# Editing a nanobody against a PPC domain-containing protein

A phenylalanine on one strand of the target, a PPC domain-containing protein, gave this binding site its most distinctive feature. Beside the ring ran a mostly nonpolar loop, with polar and charged side chains around it. The binder was a 115-residue nanobody. All structures and binding outcomes here were computed, and none was measured.

Target sequence: MGRVVYARIAPNEDLVLGVEKLCLAEGFRNAFVRGALGSLVDACLGTRSGAFLQIRGPAVEIVSIAGEVRAQPDGSLRASLTGVVADTEGSVYGGPFIAGANPVCMTFEVTLEEWLPAEKPQAA

Starting nanobody: EVQLVESGGGLVQAGESLRLSCAASGSISEFLNIGWYRQPPGKQREGVAAITSDGRTHYAESVKGRFAISKANAKNTVYLQMNSLRPEDTAVYYCKVIRNFRSYWGQGTQVTVSS

A model of the two together, with the target as the first chain:
């Protein structure tokens, strides 16, 4: 059973990098993002065509977010986050969050659950 | 406050290269959401390249392999190296940063690629 942490990403920090940083600070090698609440100054999502979709703020609302953080072979952590955001006019946009392009506006609160390998009995 | 000044644009032939610069004034604090955007004639502004604080880069598919974003923290400058330019790269290019909950955009620099 993995640990569950409720944490905040500071204003003016990137959503994706912030989640990676929180996992590193908690000693998580692998984690799921279980839930989140917050807003972004602007949002930037990838599209299936490979373009950047820029959603102008202020205060772009995070409607939903899901994803994971995985340890890489070089020891670094990589977050893969997807979600839905709403602009100030109520339009909704979905896709993967582009790292470095999704700055937290006032607050971002997230629940992270450490993923542990399934525990197996040792052979007797 | 942050002021951004783009330079390095101009008129070039297809297949040539240009290097854009974005000089930031004010604080030397690390910027968040550092990127290049462009607005082609009669079209909406689109993202081109972004760089994270730890140096991770992302590119629009239309420019991947041809353009490279970089930054020189000591100079408060962001660069966009544009190689193998095509007429469809013709646009006004803007840099963008975010600091203290505010987006800052440069005034833009024109890049025109003739065939």
């Amino acid at each position: 059973m993995g640990r569950v942490v409720y944490a905040r990403i500071a204003p003016n920090e990137d959503l994706v990098l912030g989640v990676e940083k929180l996992c590193l600070a908690e000693g998580f090698r692998n984690a799921f993002v279980r839930g989140a609440l917050g807003s972004l100054v602007d949002a930037c999502l990838g599209t299936r065509s490979g373009a950047f979709l820029q959603i102008r703020g202020p205060a772009v609302e995070i409607v939903s977010i899901a994803g994971e953080v995985r340890a890489q072979p070089d020891g670094s952590l990589r977050a893969s986050l997807t979600g839905v955001v709403a602009d100030t006019e109520g339009s909704v946009y979905g896709g993967p969050f582009i790292a470095g392009a999704n700055p937290v506006c006032m607050t971002f609160e997230v629940t992270l659950e450490e993923w542990l390998p399934a525990e197996k009995p040792q052979a007797a | 406050e942050v002021q951004l000044v783009e330079s390095g644009g101009g008129l070039v032939q297809a297949g040539e290269s240009l290097r854009l610069s974005c000089a930031a004034s004010g604080s030397i604090s690390e910027f968040l959401n550092i990127g290049w955007y462009r607005q082609p004639p009669g079209k909406q502004r689109e993202g081109v390249a972004a760089i994270t604080s730890d140096g991770r880069t992302h590119y629009a598919e239309s420019v991947k392999g041809r353009f490279a974003i970089s930054k020189a923290n000591a100079k408060n400058t962001v660069y966009l190296q544009m190689n193998s330019l095509r007429p469809e790269d013709t646009a006004v290019y803007y840099c963008k940063v975010i600091r203290n909950f505010r987006s800052y955009w440069g005034q833009g620099t024109q890049v025109t690629v003739s065939s």

Numbering runs sequentially along each chain, without an antibody scheme. The nanobody's CDR1 and CDR2 loops met the target's F52 and I98–P103 loop, while CDR3 reached the target's N12 and D42. Each variant was built on the working design, the best so far, and replaced it only if predicted to bind better.

## I34Y + H58F

Next to the starting design, the I34Y + H58F variant was predicted to bind about equally well. In CDR2, phenylalanine preserved histidine's packing against the target's F52, I98 and A99, but could not hydrogen-bond to the A99 backbone. The binder's N33 took up that bond, perhaps compensating. CDR1 position 34 made no lasting contact either way. Neither edit was kept.

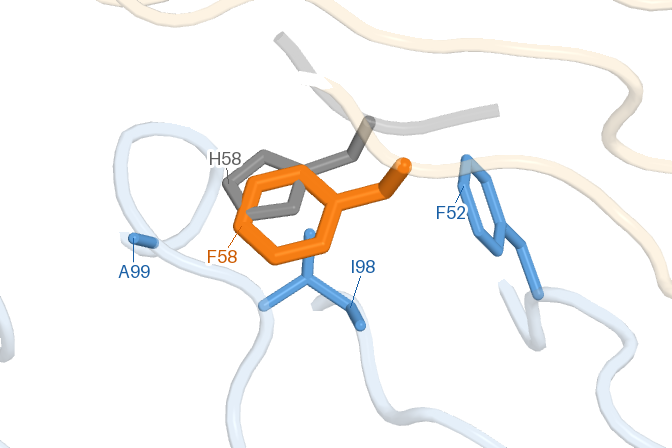
H58F beside the target's F52, I98 and A99, with the old side chain gray, the new one orange and target residues blue. Here and below, any dashes link polar atoms that lie close in one sampled model; the text counts only contacts that most of the models share.

## A50G + T52I + I98A

Introducing A50G + T52I + I98A left predicted affinity roughly unchanged. In CDR2, glycine gave up a faint contact with the target's F52, and isoleucine lay against the target's L17 and G100 as threonine had. In CDR3, the smaller alanine still reached the target's P103 but no longer V41 or D42, so those contacts seemed dispensable here.

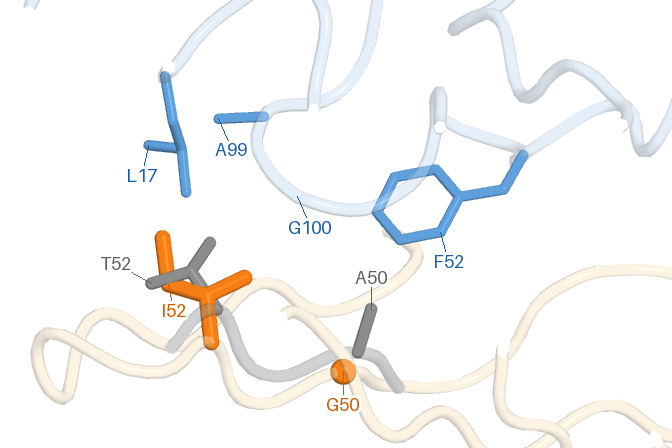
T52I and A50G with the target's L17, F52, A99 and G100.

## N33K + H58M

What N33K + H58M did was sharply reduce predicted binding, leaving no reliable model of the complex. The binder's N33, in CDR1, had rested on the target's A101. A charged lysine may have suited that nonpolar spot poorly, but the ring at binder position 58 disappeared too.

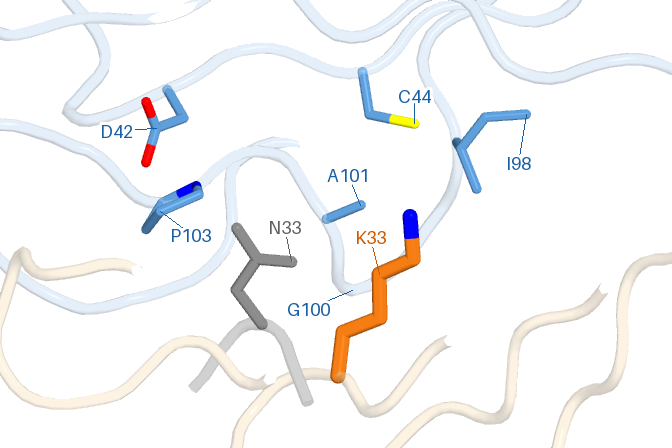
N33K with the target's D42, C44, I98, G100, A101 and P103.

## L32M + N33Y + H58D

The L32M + N33Y + H58D variant was expected to bind about as well as the working design. In CDR1, methionine extended leucine's contacts to the target's E13 and D14, and tyrosine covered the target's G100 as well as A101. Aspartate retained only the target's F52 among histidine's partners. Gains and losses may have cancelled, and the starting design stayed.

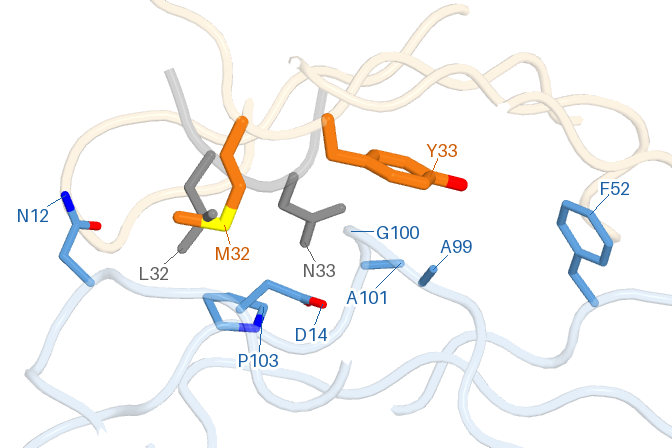
L32M and N33Y with the target's N12, D14, F52, A99, G100, A101 and P103.

## R56N + Y59P

Introducing R56N + Y59P into CDR2 greatly lowered predicted affinity, and the binder could not be placed with confidence. Neutral asparagine could not replace arginine's salt bridge to E20, on a target helix. The binder's Y59 had only grazed the target, but proline restricts the backbone and may have distorted it.

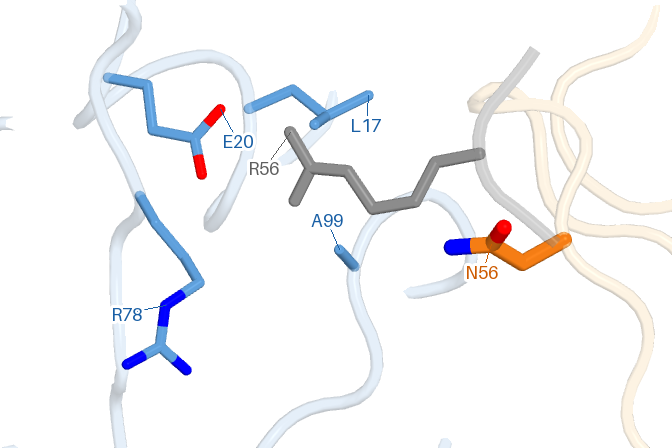
R56N with the target's L17, E20, R78 and A99.

## N33F + N100R

The effect of N33F + N100R was a large boost in predicted binding. Where asparagine had touched only the target's A101, phenylalanine also met G100 and F52. Glycine and alanine leave a shallow surface, which plausibly suited a flat, nonpolar ring. In CDR3, arginine turned a marginal contact with the target's N12 into packing, and the binder's Y37 and A50 settled against the target's F52. Neither edit was tested alone, and both entered the working design.

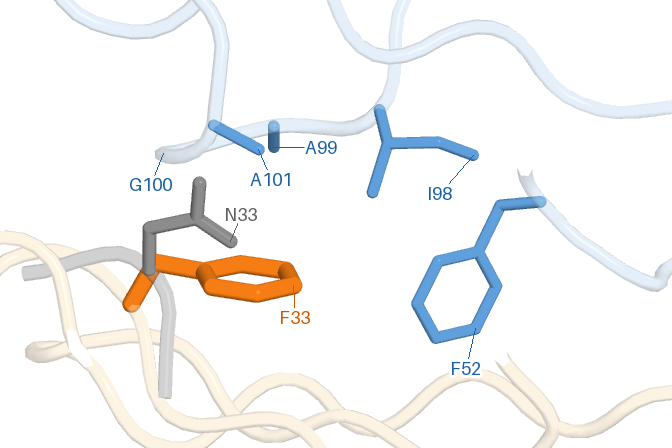
N33F with the target's F52 and I98–A101, the old binder superimposed on the new pose.

## Y59P + R100Y

Next to this working design, the Y59P + R100Y variant was predicted to bind far worse, with no trustworthy pose. Tyrosine displaced the arginine that had leaned on the target's N12. Proline at binder position 59 had now accompanied two steep drops, making backbone strain a reasonable but unproven suspect.

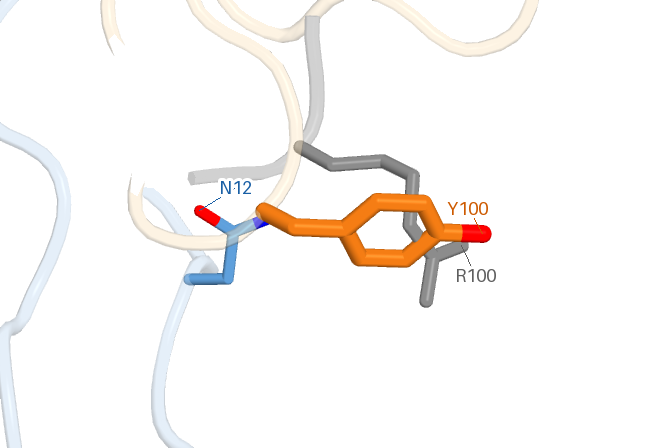
R100Y beside the target's N12.

## S53M + D54Y + Y59I

Introducing S53M + D54Y + Y59I into CDR2 cut predicted affinity steeply. Tyrosine removed a negative charge near the target's E20 and packed on its L17, both apparently helpful changes. Methionine found no steady partner, and isoleucine merely brushed the target's G50, as its predecessor had. The binder's T52 and H58, however, let go of the target's A99 and F52 respectively, suggesting that the loop had shifted.

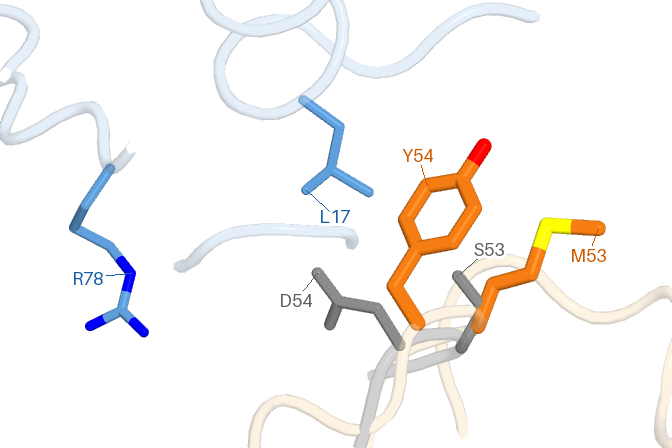
D54Y and S53M with the target's L17 and R78.

## R56Q + K96Y

What R56Q + K96Y did was improve predicted binding. At the base of CDR3, lysine had hydrogen-bonded to the target's Q54. Tyrosine, offering both a ring and a hydroxyl, kept that bond, packed against Q54 and also bonded to the target's D42. Glutamine made no stable contact, losing the salt bridge to the target's E20 but also arginine's repulsion from its R78. The contacts pointed toward tyrosine without isolating it, and both edits were carried forward.

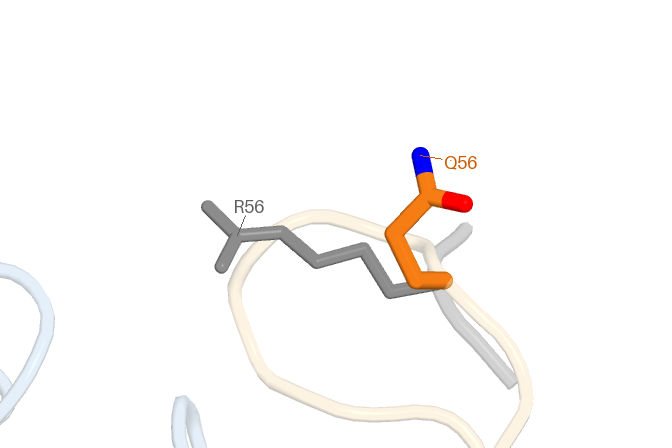
R56Q, with the old binder superimposed on the new pose and no target residue near enough to draw.

## H58S + Y96V + I98V

The H58S + Y96V + I98V variant was predicted to bind far more weakly than the working design and lacked a dependable pose. Every edit shortened a contacting side chain: histidine had lain on the target's F52 and I98, tyrosine on its Q54, and isoleucine on its P103. Valine also could not supply tyrosine's hydrogen bonds, so several supports probably weakened together.

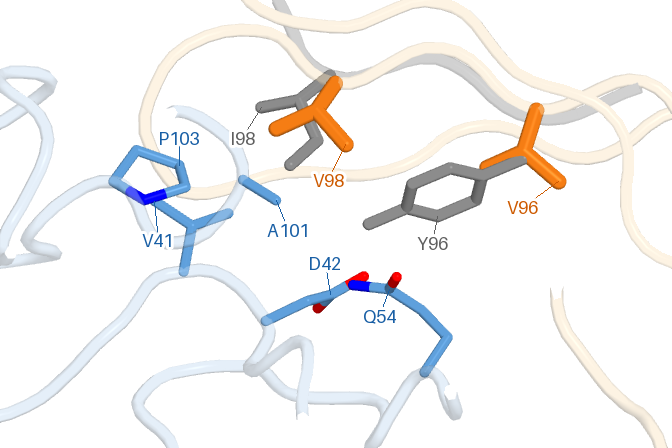
I98V and Y96V with the target's V41, D42, Q54, A101 and P103, the variant overlaid on the earlier pose.

## L32M + Y96K + F101L

Introducing L32M + Y96K + F101L brought a large fall in predicted affinity. Lysine held none of tyrosine's contacts with the target's D42 and Q54. Binder positions 32 and 101 both left the target's N12 for its L17, and the framework's E61 lost its backbone bond to the target's G50. The whole nanobody appeared to have moved.

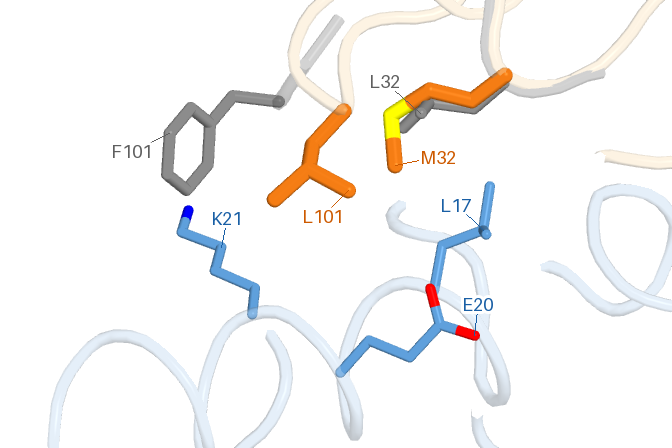
F101L and L32M with the target's L17, E20 and K21, the old binder superimposed on the new pose.

## S53Y + H58W + I98W

The result of S53Y + H58W + I98W was much weaker predicted binding and an uncertain placement. The binder's small S53 had sat against the target's G100, bonded backbone to backbone, while its H58 and I98 already touched the target. Three larger aromatic side chains probably crowded these close fits.

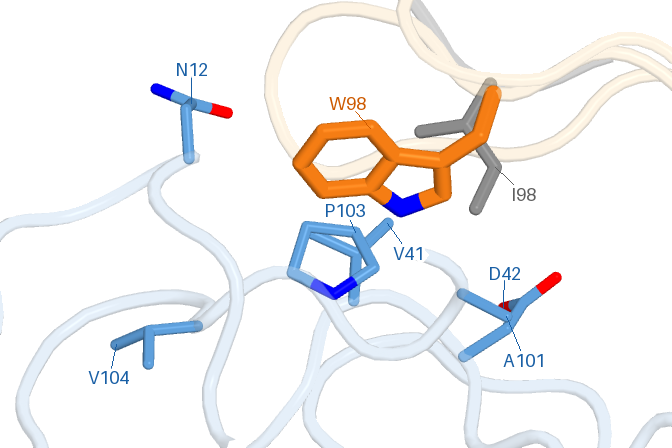
I98W with the target's N12, V41, D42, A101, P103 and V104, the variant overlaid on the earlier pose.

## L32M + Q56R + F101G

Next to the working design, the L32M + Q56R + F101G variant was predicted to bind better. Leucine had touched the target's N12, whereas flexible methionine lay across its D14, G100 and P103. The restored arginine regained the salt bridge to the target's E20 and packed on its R78 despite their like charges. Glycine surrendered phenylalanine's packing on the target's P11 and N12, perhaps letting CDR1 resettle. All three edits were adopted, their separate contributions unknown.

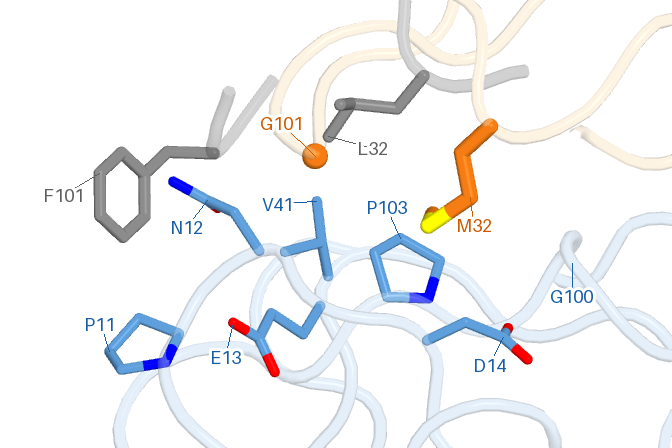
L32M and F101G with the target's P11–D14, V41, G100 and P103.

## F33I + R56T + G101S

Introducing F33I + R56T + G101S severely lowered predicted affinity, and no convincing complex emerged. Branched isoleucine replaced the flat ring covering the target's I98, G100 and A101, and threonine could form no salt bridge with its E20. Serine added bulk where glycine had skimmed the target's N12, V41 and P103. Any of these could have contributed.

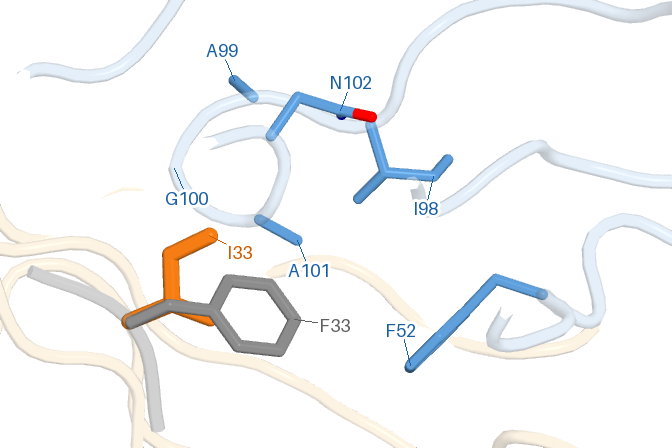
F33I with the target's F52 and I98–N102, the variant overlaid on the earlier pose.

## F33H + R56Q

What F33H + R56Q did was greatly reduce predicted binding, leaving the pose unresolved. Glutamine had been accommodated at binder position 56 before, although with different CDR1 and CDR3 residues. Suspicion therefore leaned toward histidine, a smaller, more polar ring facing the target's nonpolar loop.

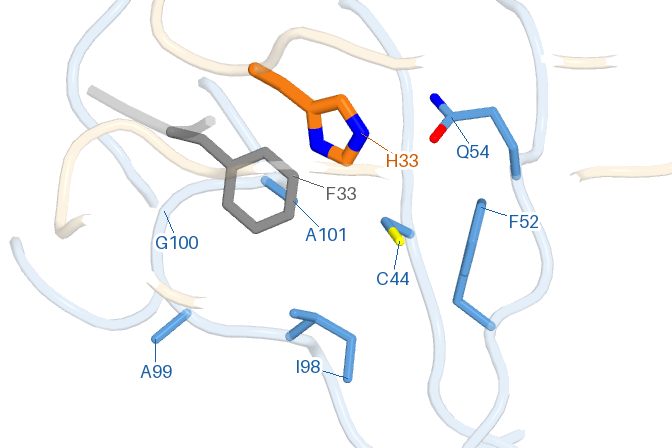
F33H with the target's C44, F52, Q54 and I98–A101.

## F33W + I98T + S103N

The F33W + I98T + S103N variant was expected to bind far worse than the working design, and its placement was unreliable. Tryptophan may have been too large for phenylalanine's space. Threonine brought a hydroxyl to a nonpolar contact with the target's A101 and P103, while asparagine replaced the CDR3 serine that had hydrogen-bonded to the target's D42.

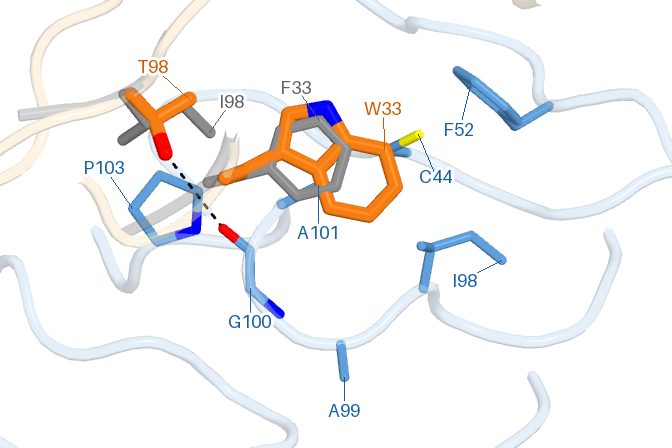
F33W and I98T with the target's C44, F52, I98–A101 and P103.

## D54M + R56E

Introducing D54M + R56E made predicted affinity much lower, with no credible binding arrangement. Methionine removed one negative charge near the target's E20, but glutamate put another where arginine had formed the salt bridge. Repulsion from E20 may have outweighed any attraction to the target's R78.

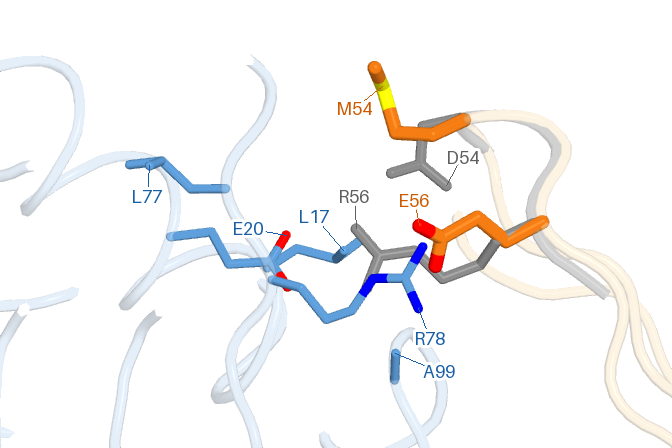
R56E and D54M with the target's L17, E20, L77, R78 and A99, the variant overlaid on the earlier pose.

## M32L + F33H

The effect of M32L + F33H was a large loss of predicted binding. Leucine only skirted the surface that methionine had covered, and histidine kept the target's G100 and A101 but missed its I98. Framework hydrogen bonds to the target's Q54 and S49 also vanished, suggesting that CDR1 packing helped seat the whole binder.

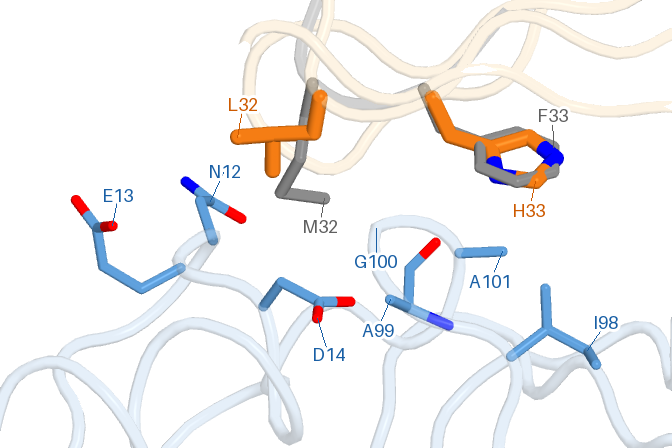
F33H and M32L with the target's N12–D14 and I98–A101.

## S53W + R56G

Next to the working design, the S53W + R56G variant was predicted to bind far worse and had no well-defined pose. Tryptophan may not have fitted where serine had grazed the target's L17. Glycine removed arginine's contacts with the target's E20 and R78 and may have loosened CDR2. Neither edit was kept.

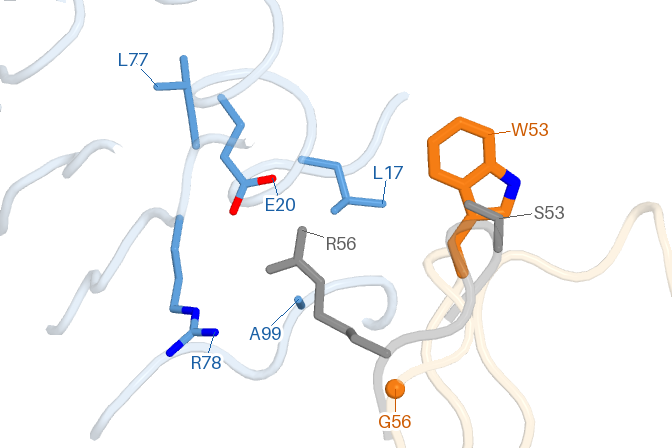
R56G and S53W with the target's L17, E20, L77, R78 and A99.

## The final design

The best design carried L32M + N33F + K96Y + N100R + F101G, with arginine back at position 56. It was predicted to bind far better than the starting nanobody, through a confidently modelled interface.

Final nanobody: EVQLVESGGGLVQAGESLRLSCAASGSISEFMFIGWYRQPPGKQREGVAAITSDGRTHYAESVKGRFAISKANAKNTVYLQMNSLRPEDTAVYYCYVIRRGRSYWGQGTQVTVSS

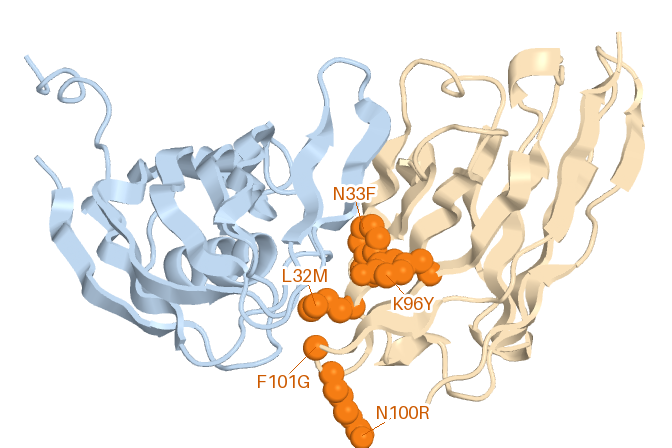
The final complex, with the target pale blue, the binder pale orange and side chains that differ from the start as orange spheres.

## What this target wanted from a binder

Because edits always came in groups, these preferences were inferences. The predictions favored nonpolar cover over the target's I98–P103 loop, supplied by phenylalanine at binder position 33, methionine at 32 and isoleucine at 98. The target's F52 was met by the binder's Y37, A50 and H58, with a backbone bond from framework G47.

Around this core, the predictions favored hydrogen-bonding side chains: tyrosine at binder position 96 for the target's Q54, and serine at 103 for its D42. Arginine at 56 paired with the target's E20, though one improved design managed without it. Near the target's N12, the best design had arginine at 100 and glycine at 101.

The predictions argued against variants with lysine, histidine, isoleucine or tryptophan at binder position 33, bulky residues at 53, proline at 59 or a negative charge at 56, and against shrinking or enlarging several contacting side chains at once.